# Reshaping a nanobody against ribosomal protein S13

The target is ribosomal protein S13 from Bacteroidota.

Target sequence: MSLRRIILSIKDIQRLTGRSERQSRRILVAVRKKLGKQPRQPVSIQEYCRYTGLHEEDVARYLGIYE

Starting nanobody, numbered sequentially along the chain: QVQLVESGGGPVEAGGSLRLSCAASGRTFVITTMAWFRQAPGKEREFLSVLLWSSGSTSIADSVKGRFTMSRDPAKITVYLQMNGLKPEDTAVYYCAAIVGGFNEFEESDSVYGDWGQGTQVTVSS

Modelled complex:
């Protein structure tokens, strides 16, 4: 499964960061703004990692996303 | 969970130098940004410097530019604050802070930093 097609949820950000639902939502809003996306537009794991500089493999492994 | 531990504080004479260290441990792969702040007695917490982990790029507050520099050791997941030409006005508790999982920008507001060290005291005597 391509990381381009896996949509990052608020729950994924909570698991990744250990932050509250509210703070994780704020992170997602900031990522959308930086990527030039509309509100509520989906953000893939690949896009999130491009914005944050986090390594896709580390993020995917931690979230349990394997093919 | 990221843990931050500062070290290197202490007493120093005016004109002297100190290097503070902040070692990160735990889930360090989620760190996007690390920063130094300080708080003097009776004052608000003051931003000093920030480092973007992906690039190593830094930004330094104007109030300390030319005297303080920030750097990192990526192998040790550690950032440093080199402080030269210290003055009594630099007396404060110095804090290391991190942003995880977002905000990969030169962020000066302490409200977006979710992980903080315990602080290390720097005392500059005349």
């Amino acid at each position: 499964m391509s990381l381009r097609r896996i949509i990052l949820s608020i729950k994924d950000i909570q698991r990744l960061t250990g932050r509250s639902e509210r703070q994780s939502r704020r992170i997602l809003v900031a990522v959308r703004k930086k990527l030039g996306k509309q509100p509520r537009q989906p953000v893939s794991i690949q896009e999130y990692c491009r914005y944050t500089g986090l390594h896709e493999e580390d993020v995917a492994r931690y979230l349990g996303i394997y093919e | 969970q990221v843990q931050l531990v500062e070290s290197g504080g202490g007493p120093v004479e005016a004109g002297g130098s100190l290097r503070l260290s902040c070692a990160a441990s735990g889930r360090t792969f989620v760190i996007t940004t690390m920063a130094w702040f300080r708080q003097a007695p009776g004052k608000e917490r003051e931003f000093l410097s920030v480092l973007l982990w992906s690039s190593g790029s830094t930004s330094i507050a104007d109030s300390v530019k030319g005297r303080f520099t920030m750097s990192r050791d990526p192998a040790k997941i550690t950032v440093y604050l080199q402080m030269n030409g210290l003055k009594p006005e630099d007396t404060a508790v110095y804090y290391c802070a991190a942003i995880v999982g977002g905000f990969n920008e030169f962020e000066e507001s302490d409200s977006v930093y979710g992980d903080w060290g315990q602080g290390t005291q720097v005392t500059v005597s005349s």

The structures and binding effects here are computed estimates, and only experiments could confirm them.

## Aromatic contacts in CDR1 and CDR3

The first candidate is Phe29→Lys + Ser54→Asp. The nanobody's Phe29, in CDR1, rests against target Leu16, Asp58 and Tyr62, while its Ser54, in CDR2, grazes target Gly53. The pair comes out behind in the prediction, with no reliable binding pose. Losing a ring from a largely nonpolar patch is a plausible cause, though the aspartate may contribute.

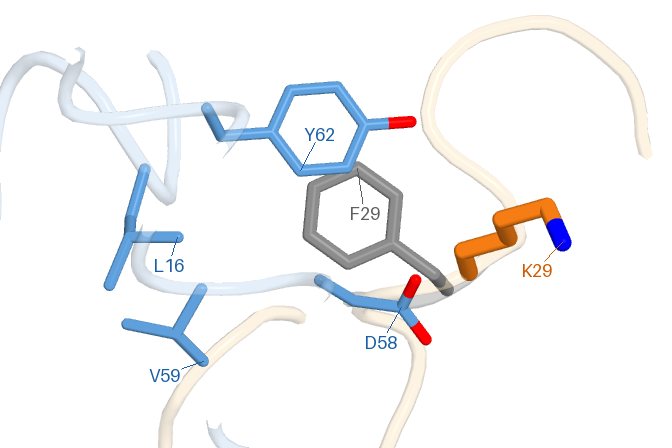
Phe29→Lys beside target Leu16, Asp58, Val59 and Tyr62, with the old side chain gray, the new one orange and target residues blue. Dashes in these pictures mark polar contacts in a single prediction; the text counts only contacts that most of the models share.

Next comes Phe29→Trp + Phe103→Ile. In CDR3, Phe103 lies on target Ile27 and Ala30, and its backbone hydrogen-bonds to target Tyr51. This is a predicted gain, and the candidate becomes the reference for later comparisons. Trp29 keeps the old ring's partners and adds target Val59, while Ile103 settles on target Ala30 and Val31. Either could be improving the hydrophobic fit.

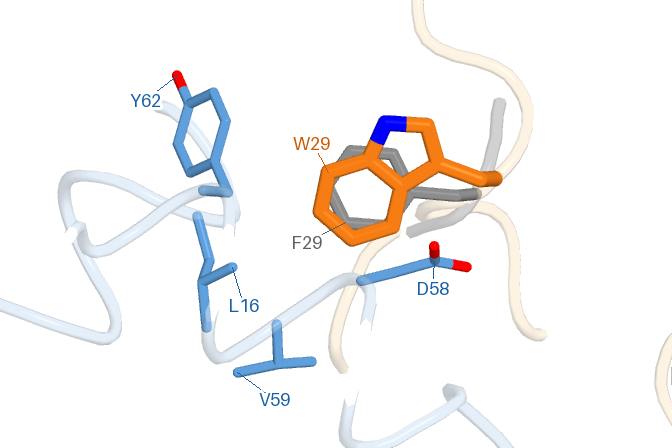
Phe29→Trp among target Leu16, Asp58, Val59 and Tyr62.

## CDR3 along the target's Ile27 helix

Gly102→Asn + Val112→Glu alters two CDR3 positions. Gly102 only brushes target Ile27, Tyr51 and Thr52, and Val112 has a backbone hydrogen bond with target Arg19. The candidate is predicted to bind more tightly and takes over as the reference. Asn102 leans on target Ile27, Glu112 forms a salt bridge with target Arg26, and Ile103 now reaches target Lys34. An acid probably suits this arginine-rich surface, but the changes share the credit.

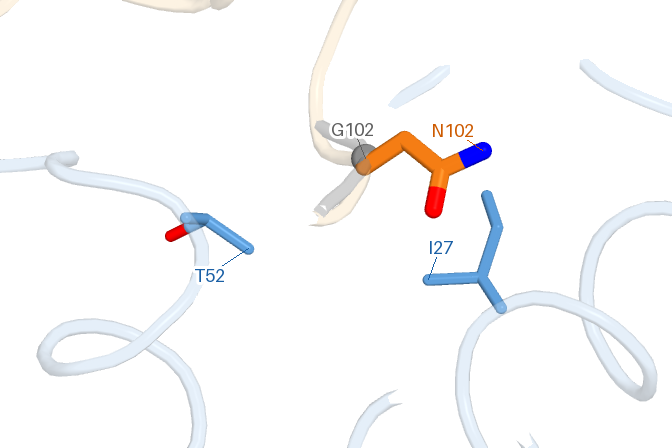
Gly102→Asn near target Ile27 and Thr52.

Asn102→Ile + Gly114→Asp replaces that Ile27 contact and a CDR3 glycine that skims target Arg19. The predicted loss is large, so the reference stays. Ile102 still meets target Ile27 and Asp114 gains a salt bridge to target Arg19, but Ile103 leaves target Ala30, Val31 and Lys34 for Tyr51. A new charge pair evidently does not guarantee a better design.

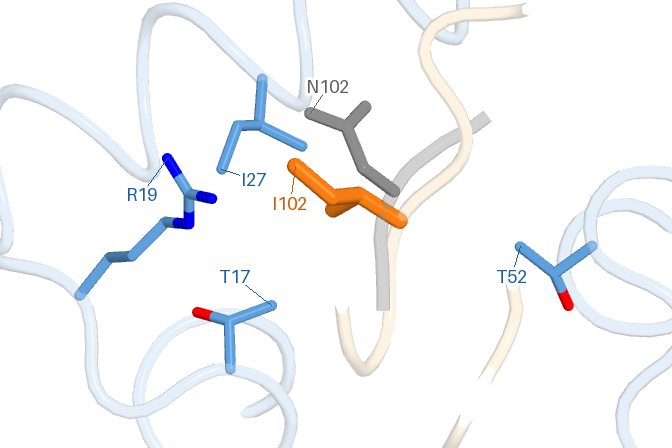
Asn102→Ile with target Thr17, Arg19, Ile27 and Thr52.

Arg27→Met + Asn102→Phe revisits position 102 and alters CDR1, where the nanobody's Arg27 lies against target Tyr62 and hydrogen-bonds to the backbone of target Leu16. Predicted binding is essentially unchanged, and the reference is kept. Met27 retains only the Tyr62 contact, while Phe102 spans target Arg19 and Ile27, perhaps compensating. Ile103 again shifts to target Tyr51, so that movement alone need not be costly.

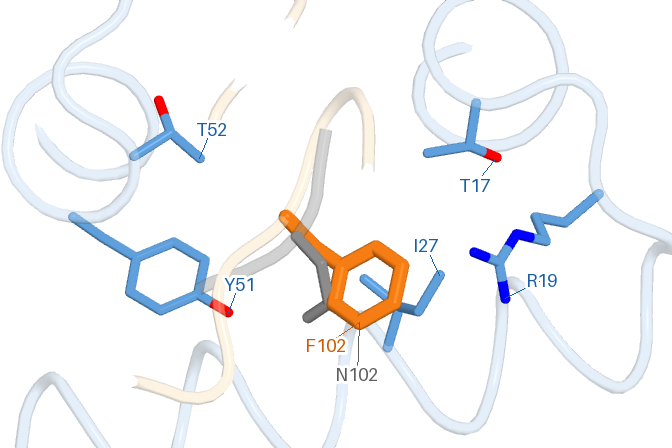
Asn102→Phe with target Thr17, Arg19, Ile27, Tyr51 and Thr52.

## CDR1 and the CDR3 tip

Arg27→His + Ile31→Leu exchanges the same arginine and a CDR1 isoleucine that hardly reaches target Leu54. The combination is computed to be unfavorable and is dropped. Leu31 stays peripheral, His27 loses the hydrogen bond and only grazes target Tyr62, and Trp29 lets go of target Val59. Histidine may be too short for arginine's job, and a new salt bridge from the nanobody's Asp115 to target Arg19 does not rescue the pair.

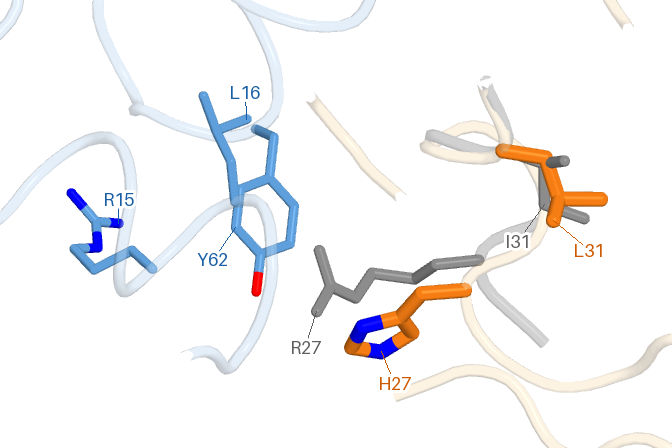
Arg27→His + Ile31→Leu, shown with target Arg15, Leu16 and Tyr62.

In Ile31→Val + Ile103→Met, the peripheral isoleucine changes alongside the one seated on target Ala30, Val31 and Lys34. This candidate falls far behind in the prediction and is set aside. Met103 moves to target Tyr51 and Thr52, and the nanobody's Asn104 loses its hold on both. Since the nanobody's position 31 remains marginal, a disturbed CDR3 tip is the likelier explanation.

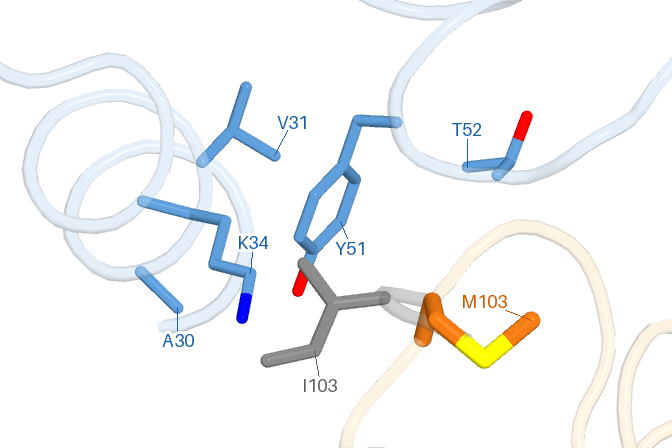
Ile103→Met with target Ala30, Val31, Lys34, Tyr51 and Thr52.

Asn102→Phe + Ile103→Pro changes neighbors that cover target Ile27, Ala30, Val31 and Lys34. It is predicted to bind more weakly, leaving the reference in place. Phe102 keeps the Ile27 contact, and Pro103 trades target Lys34 for Tyr51. Phe102 appeared earlier in a neutral pair, so suspicion falls on proline's rigid backbone.

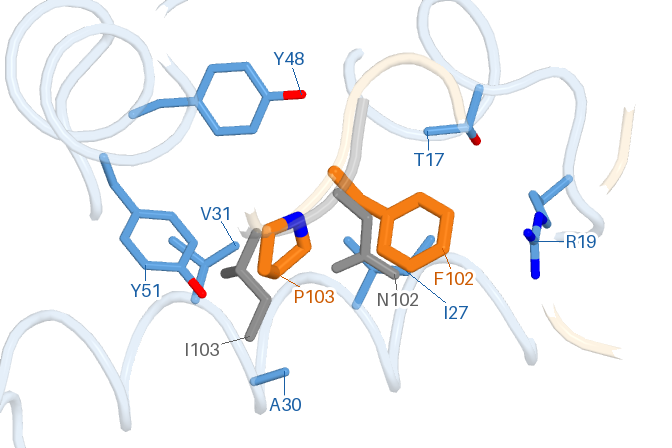
Asn102→Phe + Ile103→Pro with target Ile27, Ala30, Val31, Tyr48 and Tyr51.

With Val30→Tyr + Gly101→Lys, both side chains grow. The nanobody's Val30 lightly touches target Leu16 and Leu54, and Gly101 hydrogen-bonds through its backbone to target Tyr48. The pair is predicted to diminish binding sharply and is discarded. No dependable pose emerges, possibly because there is too little room at one or both sites.

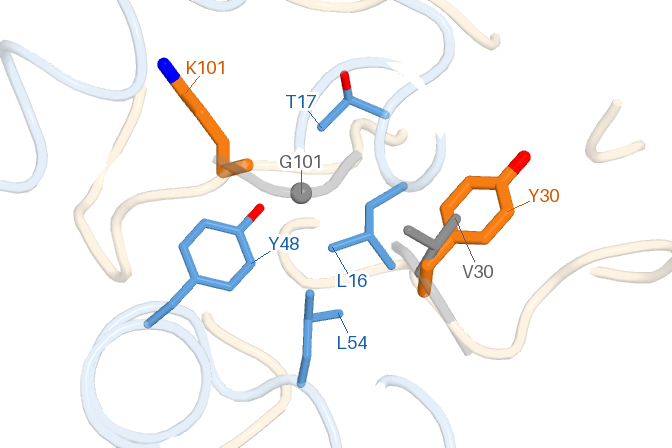
Val30→Tyr + Gly101→Lys near target Leu16, Thr17, Tyr48 and Leu54.

Ile31→Tyr + Ile103→Phe puts rings in place of the isoleucines near target Leu54 and on target Ala30, Val31 and Lys34. A large predicted loss rules it out, and the model cannot place the nanobody with confidence. Phe103 had a defined pose in the starting design, so the trouble may be Tyr31, or a ring that no longer suits the altered CDR3.

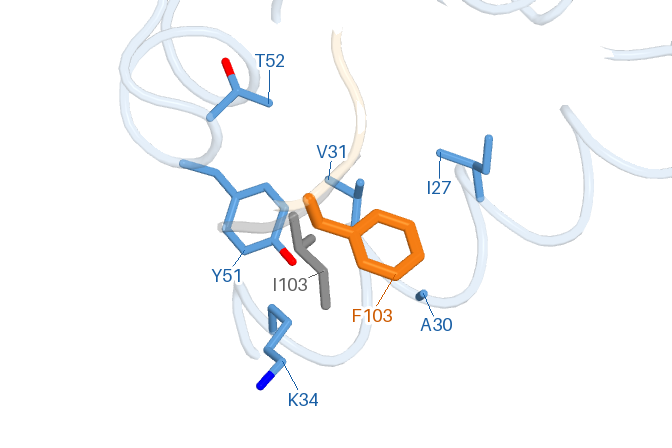
Ile103→Phe with target Ile27, Ala30, Val31, Lys34, Tyr51 and Thr52.

## The CDR3 stretch from 104 to 114

Consider Asn104→Phe + Gly114→Gln. Asn104 sits on target Thr52 and shares a backbone-to-backbone hydrogen bond with target Tyr51, while Gly114 skims target Arg19. The result is computed to be strongly unfavorable and is not kept. Gln114 meets target Arg19 and bonds to the backbone of target Thr17. However, Phe104 abandons its predecessor's contacts for target Ala30, and Ile103 slides to target Thr52, suggesting that the loop has slipped out of register.

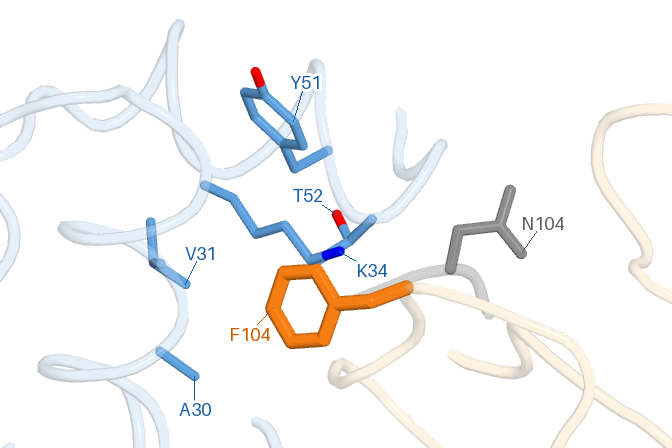
Asn104→Phe with target Ala30, Val31, Lys34, Tyr51 and Thr52.

Thr32→Asn + Glu112→Asp changes a CDR1 threonine lightly touching target Thr52 and Leu54, plus the glutamate paired with target Arg26. It comes out behind in the prediction, and the reference holds. Asn32 just brushes target Thr52, and Asp112 loses the salt bridge, making a backbone hydrogen bond with target Arg19 instead. The shorter acid probably cannot span the gap.

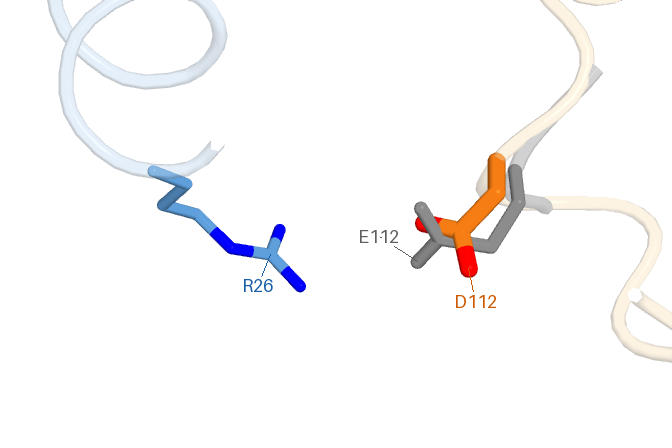
Glu112→Asp beside target Arg26.

## Around the target's Leu16 and Arg19

Arg27→Lys + Gly101→Ser looks chemically conservative. The arginine engages target Leu16 and Tyr62, and the glycine bonds to target Tyr48. Predicted binding drops steeply, with no trustworthy pose, so neither change is kept. Lysine lacks arginine's flat, hydrogen-bonding head, and even serine may crowd position 101, but the two effects cannot be separated.

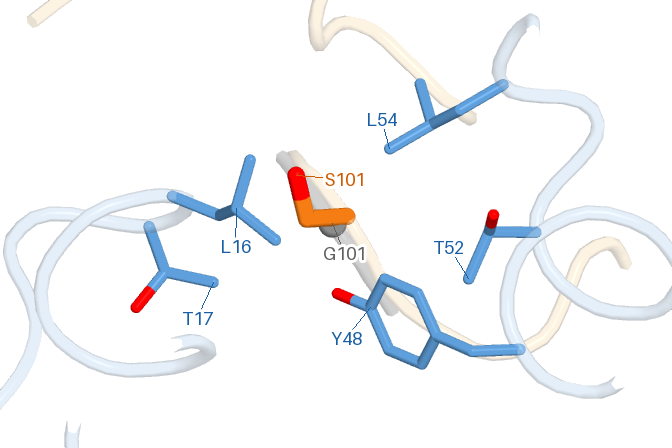
Gly101→Ser with target Leu16, Thr17, Tyr48, Thr52 and Leu54.

Arg27→Ala + Ile103→Val trims the side chains facing target Leu16 and Tyr62 and target Ala30, Val31 and Lys34, respectively. The candidate is predicted to bind much more weakly and is dropped. Val103 preserves isoleucine's partners, whereas Ala27 has no lasting contact. That points toward position 27, where methionine had at least kept hold of target Tyr62.

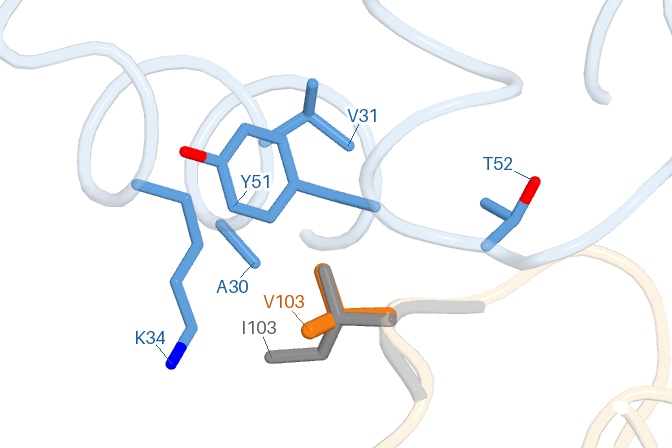
Ile103→Val with target Ala30, Val31, Lys34, Tyr51 and Thr52.

Arg27→Tyr + Gly114→Ser replaces that arginine again, together with the glycine near target Arg19. This is a large predicted loss, and the reference stands. Without a credible pose, the contacts offer no explanation, though a stiff ring may fit poorly where a flexible chain lay.

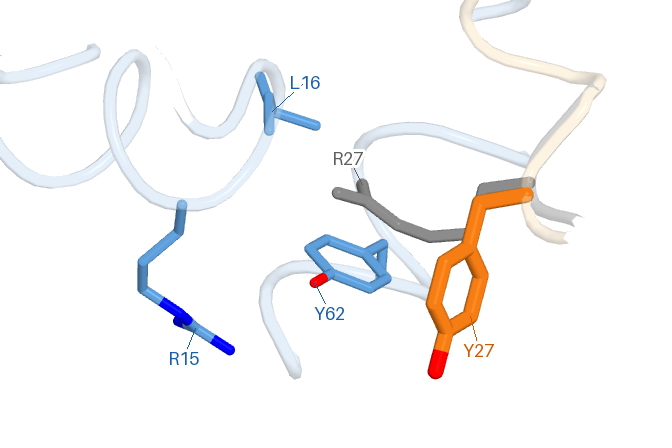
Arg27→Tyr laid onto the reference's pose, with target Arg15, Leu16 and Tyr62.

Val30→Ile + Gly114→Phe enlarges two residues with only glancing contacts, the valine with target Leu16 and Leu54 and the glycine with target Arg19. The pair is predicted to boost binding and becomes the reference. Ile30 nestles against target Leu16 and Phe114 covers target Arg19 and Gln23, although Ile103 releases target Lys34. Both changes plausibly help by burying more surface.

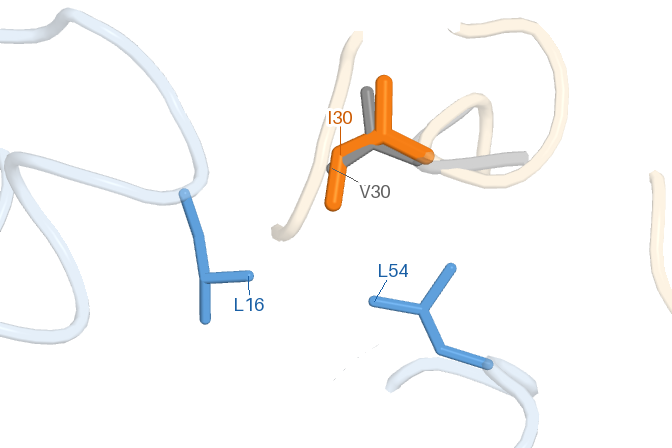
Val30→Ile beside target Leu16 and Leu54.

## What this target wants

The best design carries Phe29→Trp + Val30→Ile + Gly102→Asn + Phe103→Ile + Val112→Glu + Gly114→Phe. It comes out far ahead of the start in the prediction, with a confidently modelled interface.

Final sequence: QVQLVESGGGPVEAGGSLRLSCAASGRTWIITTMAWFRQAPGKEREFLSVLLWSSGSTSIADSVKGRFTMSRDPAKITVYLQMNGLKPEDTAVYYCAAIVGNINEFEESDSEYFDWGQGTQVTVSS

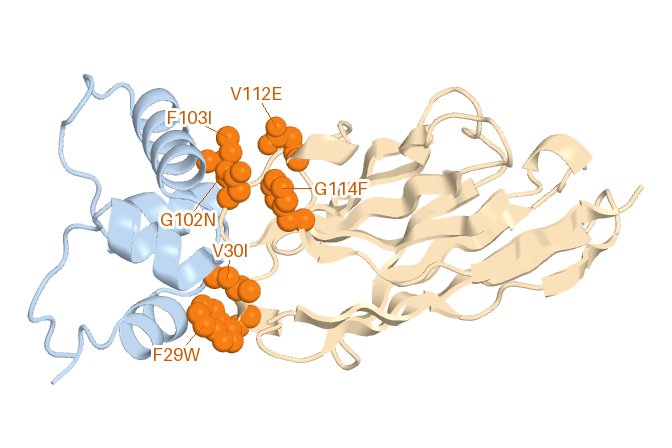
The whole final complex, with the target pale blue, the nanobody pale orange and side chains that differ from the start as orange spheres.

Because changes came in pairs, individual preferences are inferences. In CDR1, the predictions favor covering the target's Leu16, Val59 and Tyr62 patch with a long, flexible side chain at 27, a large aromatic at 29 and a branched hydrophobe at 30.

At the CDR3 tip, they favor Gly101 and Asn104, whose backbones bond to target Tyr48 and Tyr51. Between them, Asn102 rests on target Ile27 and a compact Ile103 fits target Ala30 and Val31. Further along, the favored design pairs Glu105 and Glu112 with target Lys34 and Arg26, and lays a ring at 114 over target Arg19 and Gln23.

The predictions argue against lysine at nanobody position 29, short or ring-shaped residues at 27, any side chain at 101, methionine or proline at 103, a bulky ring at 104 and a shortened acid at 112. They favor filling out loose contacts while keeping the existing anchors in place.